# A nanobody against a Streptomyces NO VEIN domain

The binder covered a face of β-strands and adjoining loops on a NO VEIN domain-containing protein from Streptomyces. This surface was largely hydrophobic, with aspartates and arginines around it.

Target sequence, possibly one domain of the protein: MGNDSLGYDFLIHDGDRTLLYEVKASTGDRGEFELGESEVERASHLRPDETYTIVYVTRVLDRTHRRITPLPNPFSAPGLAGYRLVGTAMRLRFELPPR

Starting nanobody: QVKLEESGGGSVQAGGSLRLSCAASGHDFILLLMGWFRQVPGKEREGVARIETLLDSPWYADSVRDRFTISQDNAKNTVYLQMNSLKLEDTAIYYCTLIELPSVRSGSTSIVWGQGTQVTVSS

In silico complex, binder last:
Amino acid sequence: MGNDSLGYDFLIHDGDRTLLYEVKASTGDRGEFELGESEVERASHLRPDETYTIVYVTRVLDRTHRRITPLPNPFSAPGLAGYRLVGTAMRLRFELPPR
Amino acid sequence: QVKLEESGGGSVQAGGSLRLSCAASGHDFILLLMGWFRQVPGKEREGVARIETLLDSPWYADSVRDRFTISQDNAKNTVYLQMNSLKLEDTAIYYCTLIELPSVRSGSTSIVWGQGTQVTVSS
Repeated sequence: MGNDSLGYDFLIHDGDRTLLYEVKASTGDRGEFELGESEVERASHLRPDETYTIVYVTRVLDRTHRRITPLPNPFSAPGLAGYRLVGTAMRLRFELPPR
Repeated sequence: QVKLEESGGGSVQAGGSLRLSCAASGHDFILLLMGWFRQVPGKEREGVARIETLLDSPWYADSVRDRFTISQDNAKNTVYLQMNSLKLEDTAIYYCTLIELPSVRSGSTSIVWGQGTQVTVSS
């Protein structure tokens, strides 16, 4: 919650690049998440030296079976190809890799 | 906490090669960034090479870009730095570093530093 106005959860400055990460999680294996207004604003207006990565966590409450899947910025070329908008908010559906 | 095991340092003549390795171990952690800084005594530490581990995206300092290659074995939480065409100015202590995804309790990212390994390039 603390950095909702920033549109990302974590930032790393690494040499001449800036790595932005947004964590999204599910208690199950569902491949959907919602982006808030600040996240949409940030992810759609990156500088050339910035990247924006969704870190998607399935089964987040189950330490034995939870999995981390890095997903592209929804507004990048891979993101535009790999996500579908669903519902009335910025809710994005995607296919998870096979287990 | 996450621990780093460094290996591969040593002495070599200019023009030679060395390969550094660094393995991360510990409980349930997710690596975001891993790689090397170096320090010549009396100077500030400088970044050498790092790899963003989720997307396998390397970064190199300009001084090493065409001579050094960073790679990872994600299954082993291990990174490798292949150092070719070594120069006298590459002599330094090389520190493996990593940044992991912060826990809810910590709330912030921080750099974990290894103990360092000496690389010495002689003429």

Numbering runs sequentially along each chain, rather than by an antibody scheme. All structures and effects came from computer predictions of the interface, not from measurement. Each mutant was built on, and compared with, the reference, meaning the best design up to that point. Substitutions were always in the binder.

## 1. Positions 55 and 107

The first mutant combined L to V at position 55 with G to P at position 107. In CDR2, L55 lay against target P70, while G107 in CDR3 had no lasting contact.

The pair was predicted to be strongly deleterious, and no reliable pose emerged. Shorter valine may have reached target P70 poorly, but the substitutions could not be separated.

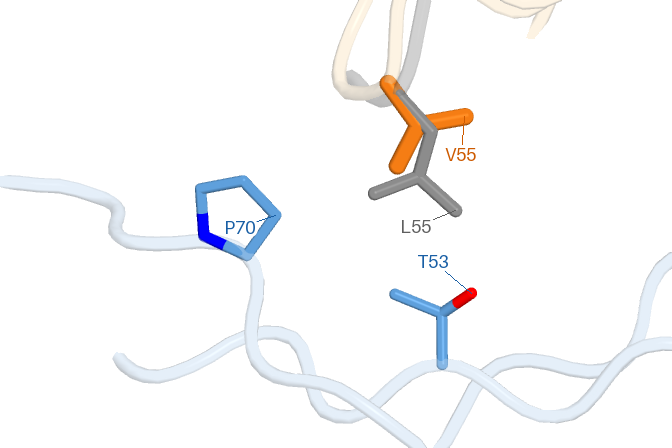
L to V at position 55, overlaid on the earlier pose near target T53 and P70, with old side chains gray, new ones orange and target residues blue. The close-ups each come from a single predicted structure, whose polar contacts are dashed; only those that persist from model to model count as bonds in the text.

## 2. Positions 28 and 32

CDR1 received D to Y at position 28 and L to M at position 32. D28 had formed salt bridges with target R63 and R66, and L32 had packed against target I12 and Y21.

Predicted affinity fell sharply, leaving the binder's placement uncertain. Losing a negative charge beside two arginines was a plausible cause, although methionine may have contributed.

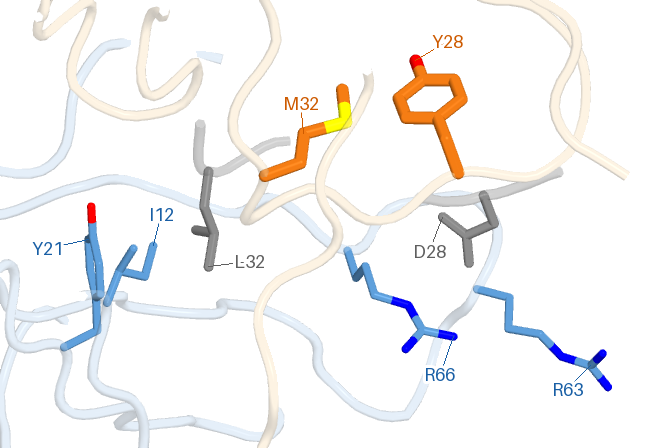
D to Y at position 28 and L to M at position 32, with target I12, Y21, R63 and R66.

## 3. Positions 55, 107 and 109

Here L to V at position 55 and G to P at position 107 were joined by T to I at position 109. L55 touched target P70, G107 had no regular partner, and T109 grazed target F10 and L11.

This mutant was predicted to bind far worse and lacked a dependable pose. Isoleucine evidently could not rescue the other two substitutions.

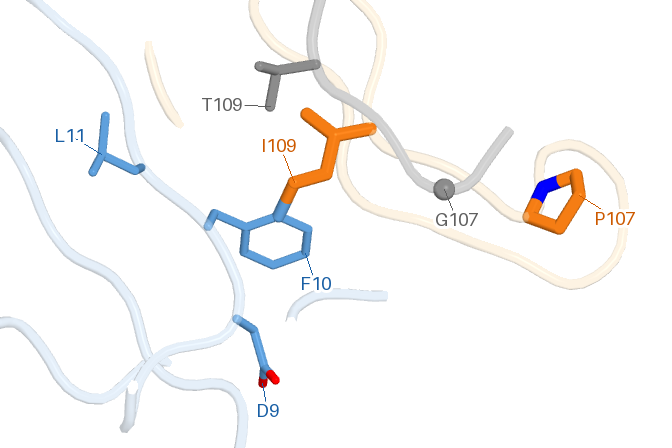
T to I at position 109 and G to P at position 107, with target D9, F10 and L11.

## 4. Position 58

The substitution P to L at position 58 replaced a CDR2 residue that only brushed target R17.

It was predicted to destabilize the complex severely, and no clear pose remained. So slight a contact hardly explained this. Proline's rigid backbone may have positioned binder S57 and W59, which hydrogen-bonded to the target.

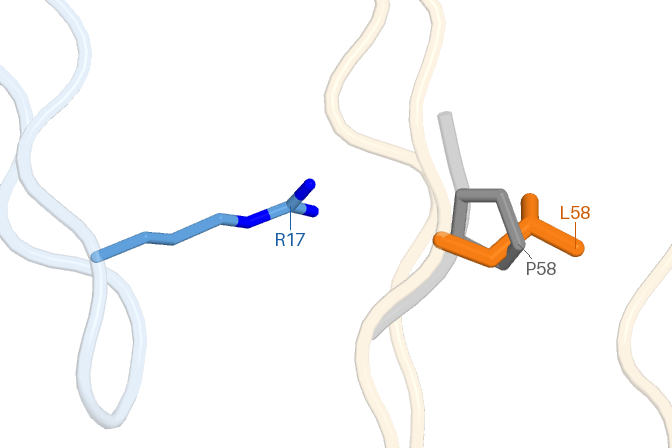
P to L at position 58, overlaid on the earlier pose beside target R17.

## 5. Position 33

Next came L to V at position 33, where the CDR1 leucine rested on target I12 and D14.

The change was predicted to be highly damaging, with no trustworthy pose. Valine branches right beside the backbone, a shape that may have fitted this spot poorly.

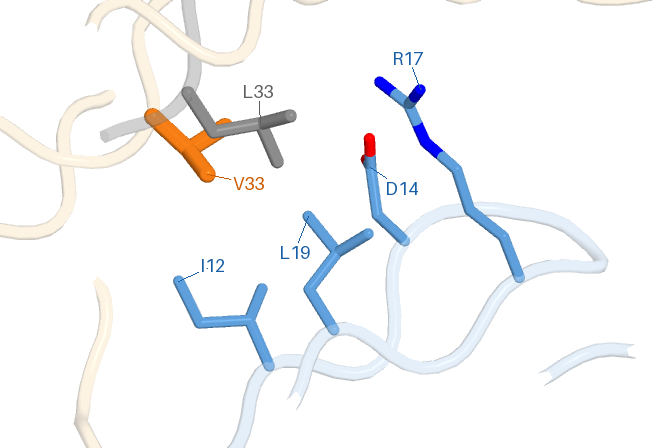
L to V at position 33, with target I12, D14, R17 and L19.

## 6. Positions 107, 110 and 111

CDR3 took G to P at position 107, S to I at position 110 and I to E at position 111. None of the old residues touched the target consistently.

Predicted affinity rose, and this mutant became the reference. P107 lightly touched target M1 and F10, while I110 and E111 found no steady partners. Binder V104 gained target V57, and binder P102 left target F10. The loop may have settled into a better shape, though no single substitution could be credited. Proline's acceptability here cast suspicion on valine 55 in mutants 1 and 3.

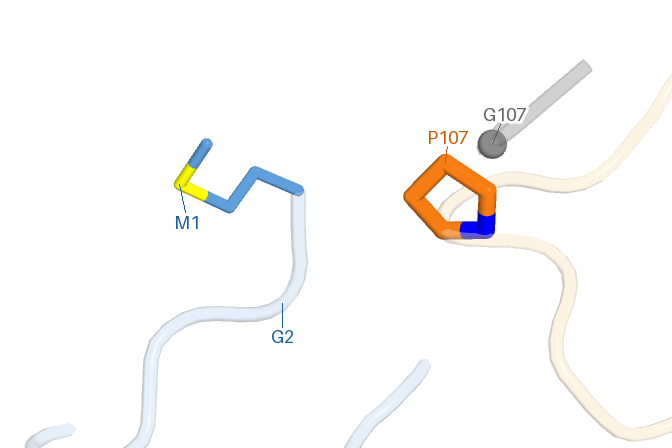
G to P at position 107, with target M1 and G2.

## 7. Positions 54, 55 and 101

This mutant carried L to V at position 54, L to S at position 55 and L to F at position 101. L54 had contacted target Y21 and P70, L55 target P70, and L101 target F10.

It was predicted to bind much worse. V54 met target T53, P70, L71 and P72, S55 merely skimmed target T51, and F101 reached target F10, V23 and V55. Binder I30 and L33 added contacts, but binder E52 stopped packing on target Y21. The new contacts perhaps reflected a shifted, poorer fit, and again leucine 55 had been shortened.

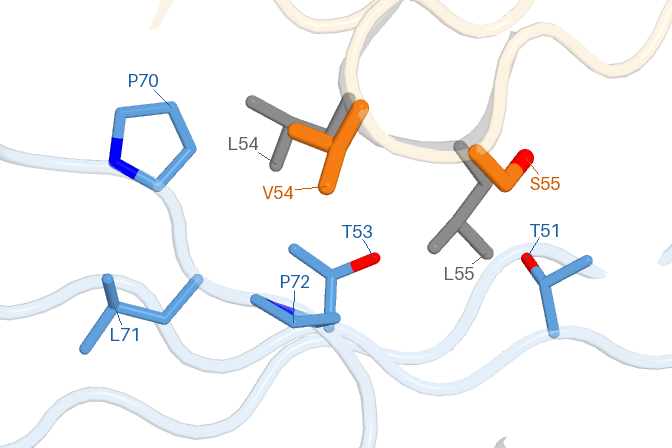
L to V at position 54 and L to S at position 55, with the old binder overlaid on the new pose near target T51, T53, P70, L71 and P72.

## 8. Position 58

The proline at the fringe of target R17 underwent another substitution, P to V at position 58.

Valine was predicted to be very deleterious and yielded no convincing pose. Two different hydrophobic replacements had now fared alike, suggesting that proline's backbone constraint was what mattered.

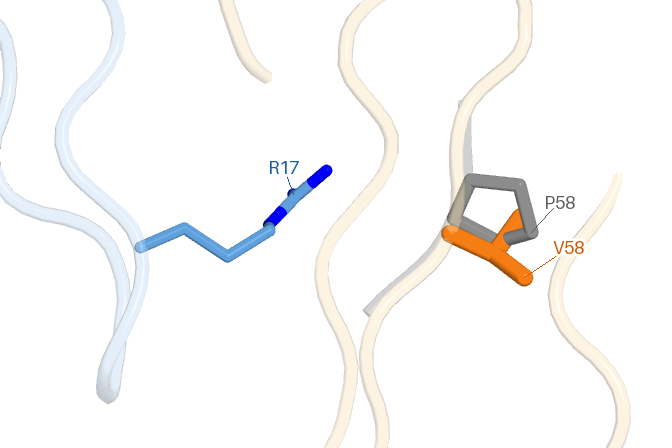
P to V at position 58, with target R17.

## 9. Positions 102 and 109

In CDR3, P to L at position 102 accompanied T to I at position 109. In the reference, P102 had no stable contact and T109 sat against target F10.

The pair was predicted to be advantageous and was carried forward. L102 made no steady contact, while I109 covered both target F10 and I12, plausibly burying more nonpolar surface than threonine. Binder F29 gained target V57 and R66, and binder D28 exchanged its salt bridge to target R66 for a backbone hydrogen bond. Neither substitution was tested alone.

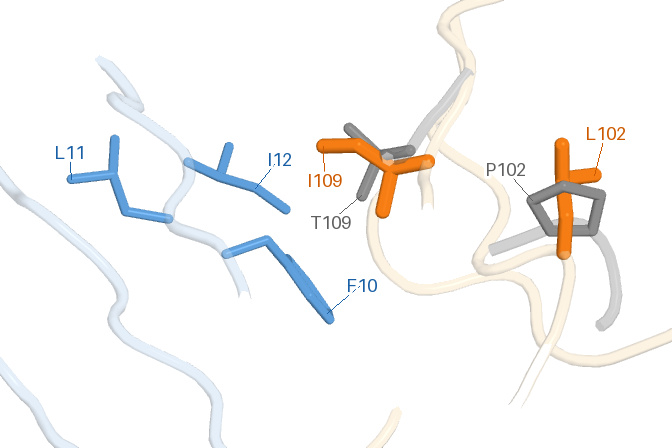
T to I at position 109 and P to L at position 102, with target F10, L11 and I12.

## 10. Positions 29 and 50

The substitutions were F to L at position 29 and R to S at position 50. F29 leaned on target V57, R66 and I68. R50, in CDR2, lay against target D14, its salt-bridge partner in the starting design.

Predicted affinity dropped steeply, and the pose became unreliable. Removing a positive charge beside the aspartate seemed a likely cause, although the pairing left this open.

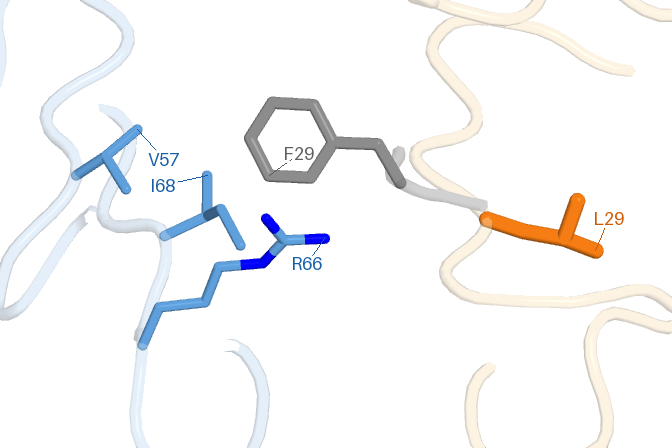
F to L at position 29, overlaid on the earlier pose near target V57, R66 and I68.

## 11. Position 109

With I to L at position 109, an isomer replaced the side chain covering target F10 and I12.

The swap was predicted to be neutral, so the reference stood. Leucine kept both contacts, suggesting that hydrophobic bulk mattered more than branching here. Binder R105 gained target L61, while binder F29 lost target V57 and R66, and binder D28 lost its backbone hydrogen bond.

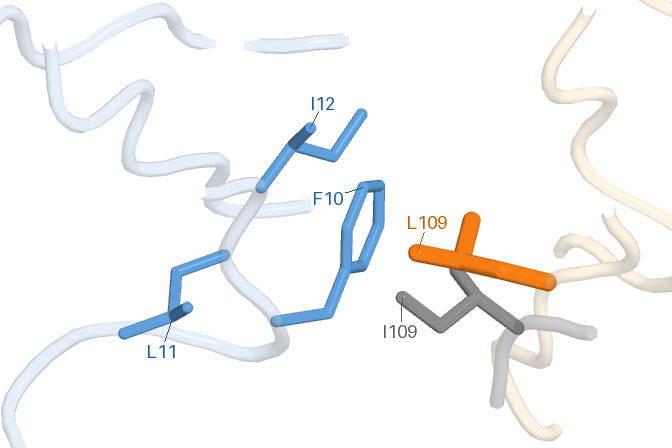
I to L at position 109, with target F10, L11 and I12.

## 12. Position 28

The substitution D to E at position 28 lengthened a residue that had a salt bridge to target R63 and a backbone hydrogen bond to target R66.

Glutamate was predicted to be tolerated, without displacing the reference. Both interactions survived, so charge probably counted for more than length.

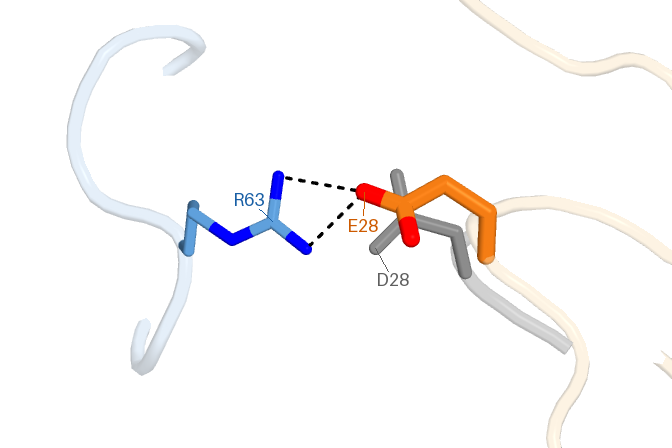
D to E at position 28, with target R63.

## 13. Positions 30, 99 and 107

This mutant combined I to M at position 30, I to Y at position 99 and P to F at position 107. I30 touched target I68, I99 target I12, and P107 by now target D9, F10 and V23.

Together they were predicted to destabilize the complex. All three kept their partners, and M30 added target V55. However, binder S57 lost its backbone hydrogen bond to target R17, F29 lost target V57, and L54 traded target V55 for Y21. The larger side chains may have nudged the binder out of place.

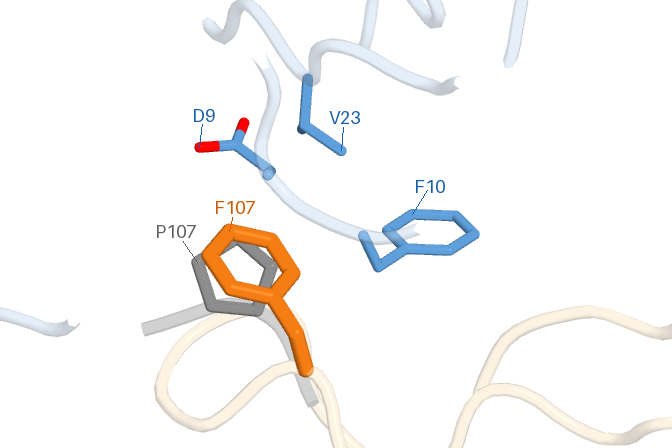
P to F at position 107, with target D9, F10 and V23.

## 14. Positions 29 and 33

CDR1 received F to Q at position 29 and L to S at position 33. F29 contacted target V57, R66 and I68, and L33 target I12, D14 and L19.

The combination was predicted to be neutral and was not retained. Q29 had no lasting contact, so phenylalanine appeared dispensable. S33 still touched target I12 and hydrogen-bonded to target D14. That bond may have offset the lost bulk, as valine could not in mutant 5, though the references differed. Several other contacts shifted too.

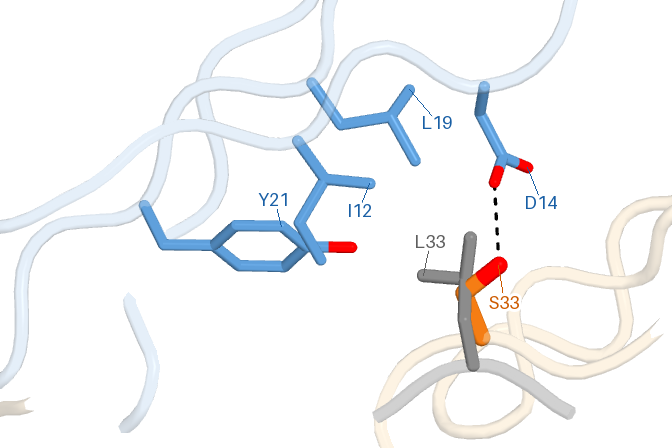
L to S at position 33, with target I12, D14, L19 and Y21.

## 15. Position 50

The arginine against target D14 was changed alone, by R to F at position 50.

This was predicted to be severely damaging, and no credible pose was found. Like serine in mutant 10, phenylalanine offered no positive charge, supporting the inference that target D14 needed a basic partner.

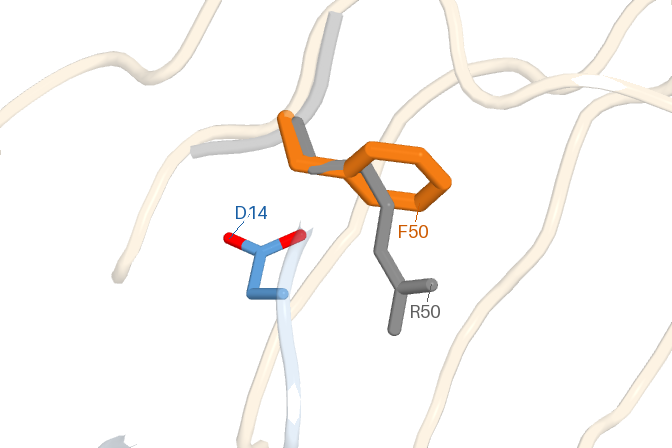
R to F at position 50, overlaid on the earlier pose beside target D14.

## 16. Position 31

The substitution L to P at position 31 altered a CDR1 residue with no consistent target contact.

Proline was predicted to be beneficial, making this mutant the reference. P31 had no steady contact either, so it may have acted by shaping the loop. Binder D28 regained its salt bridge to target R66 in place of the backbone hydrogen bond. Binder R105 gained target V60 and L61, while binder F29 lost target V57 and R66.

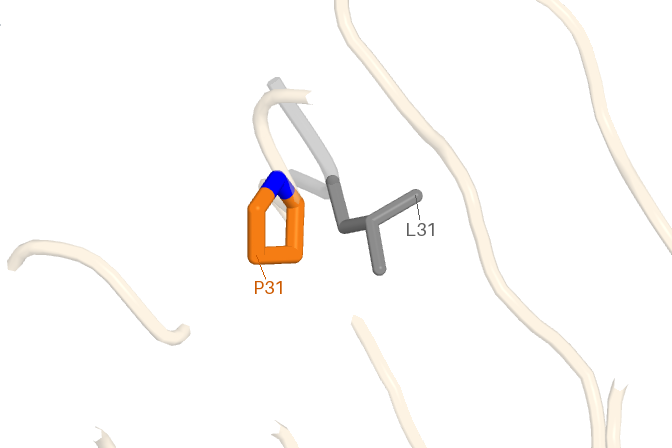
L to P at position 31, with no target residue close enough to be drawn.

## What this target wants from a binder

Mutant 16 was the best design overall, retaining the substitutions of mutants 6 and 9. It was predicted, with a confident interface, to bind far better than the start.

Final nanobody: QVKLEESGGGSVQAGGSLRLSCAASGHDFIPLLMGWFRQVPGKEREGVARIETLLDSPWYADSVRDRFTISQDNAKNTVYLQMNSLKLEDTAIYYCTLIELLSVRSPSIIEVWGQGTQVTVSS

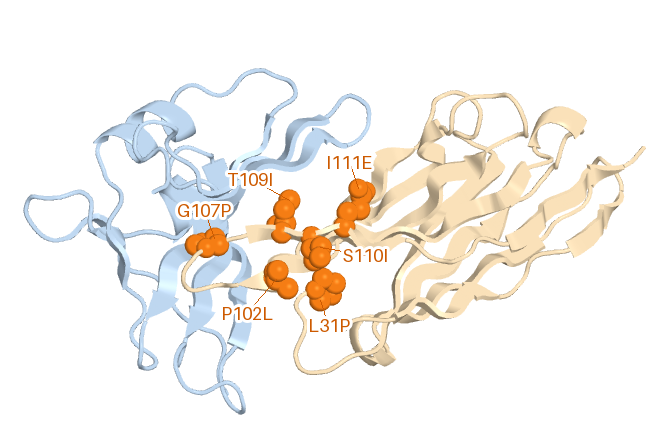
The final complex, with the target pale blue, the binder pale orange and side chains differing from the start as orange spheres.

The predictions favored hydrophobic cover for the target's strands. Binder L32, I99, L101, P107 and I109 gathered around target F10 and I12, with leucine equally acceptable at 109. Binder I30 met target I68, V104 met target V57, and L54 and L55 met target P70.

Around this core, they favored an acid at binder position 28 for target R63 and R66, and arginine at 50 for target D14, beside leucine or possibly serine at 33. Binder E52, S57 and W59, never varied, hydrogen-bonded to target Y21, R17 and D16, respectively. Prolines at binder positions 31 and 58 were preferred, probably for loop shape.

The predictions argued against replacing binder R50 or P58 and against valine at 33. Less certainly, since these changes came in combinations, they disfavored removing the acid at 28, shortening L55, or enlarging positions 30, 99 and 107 together.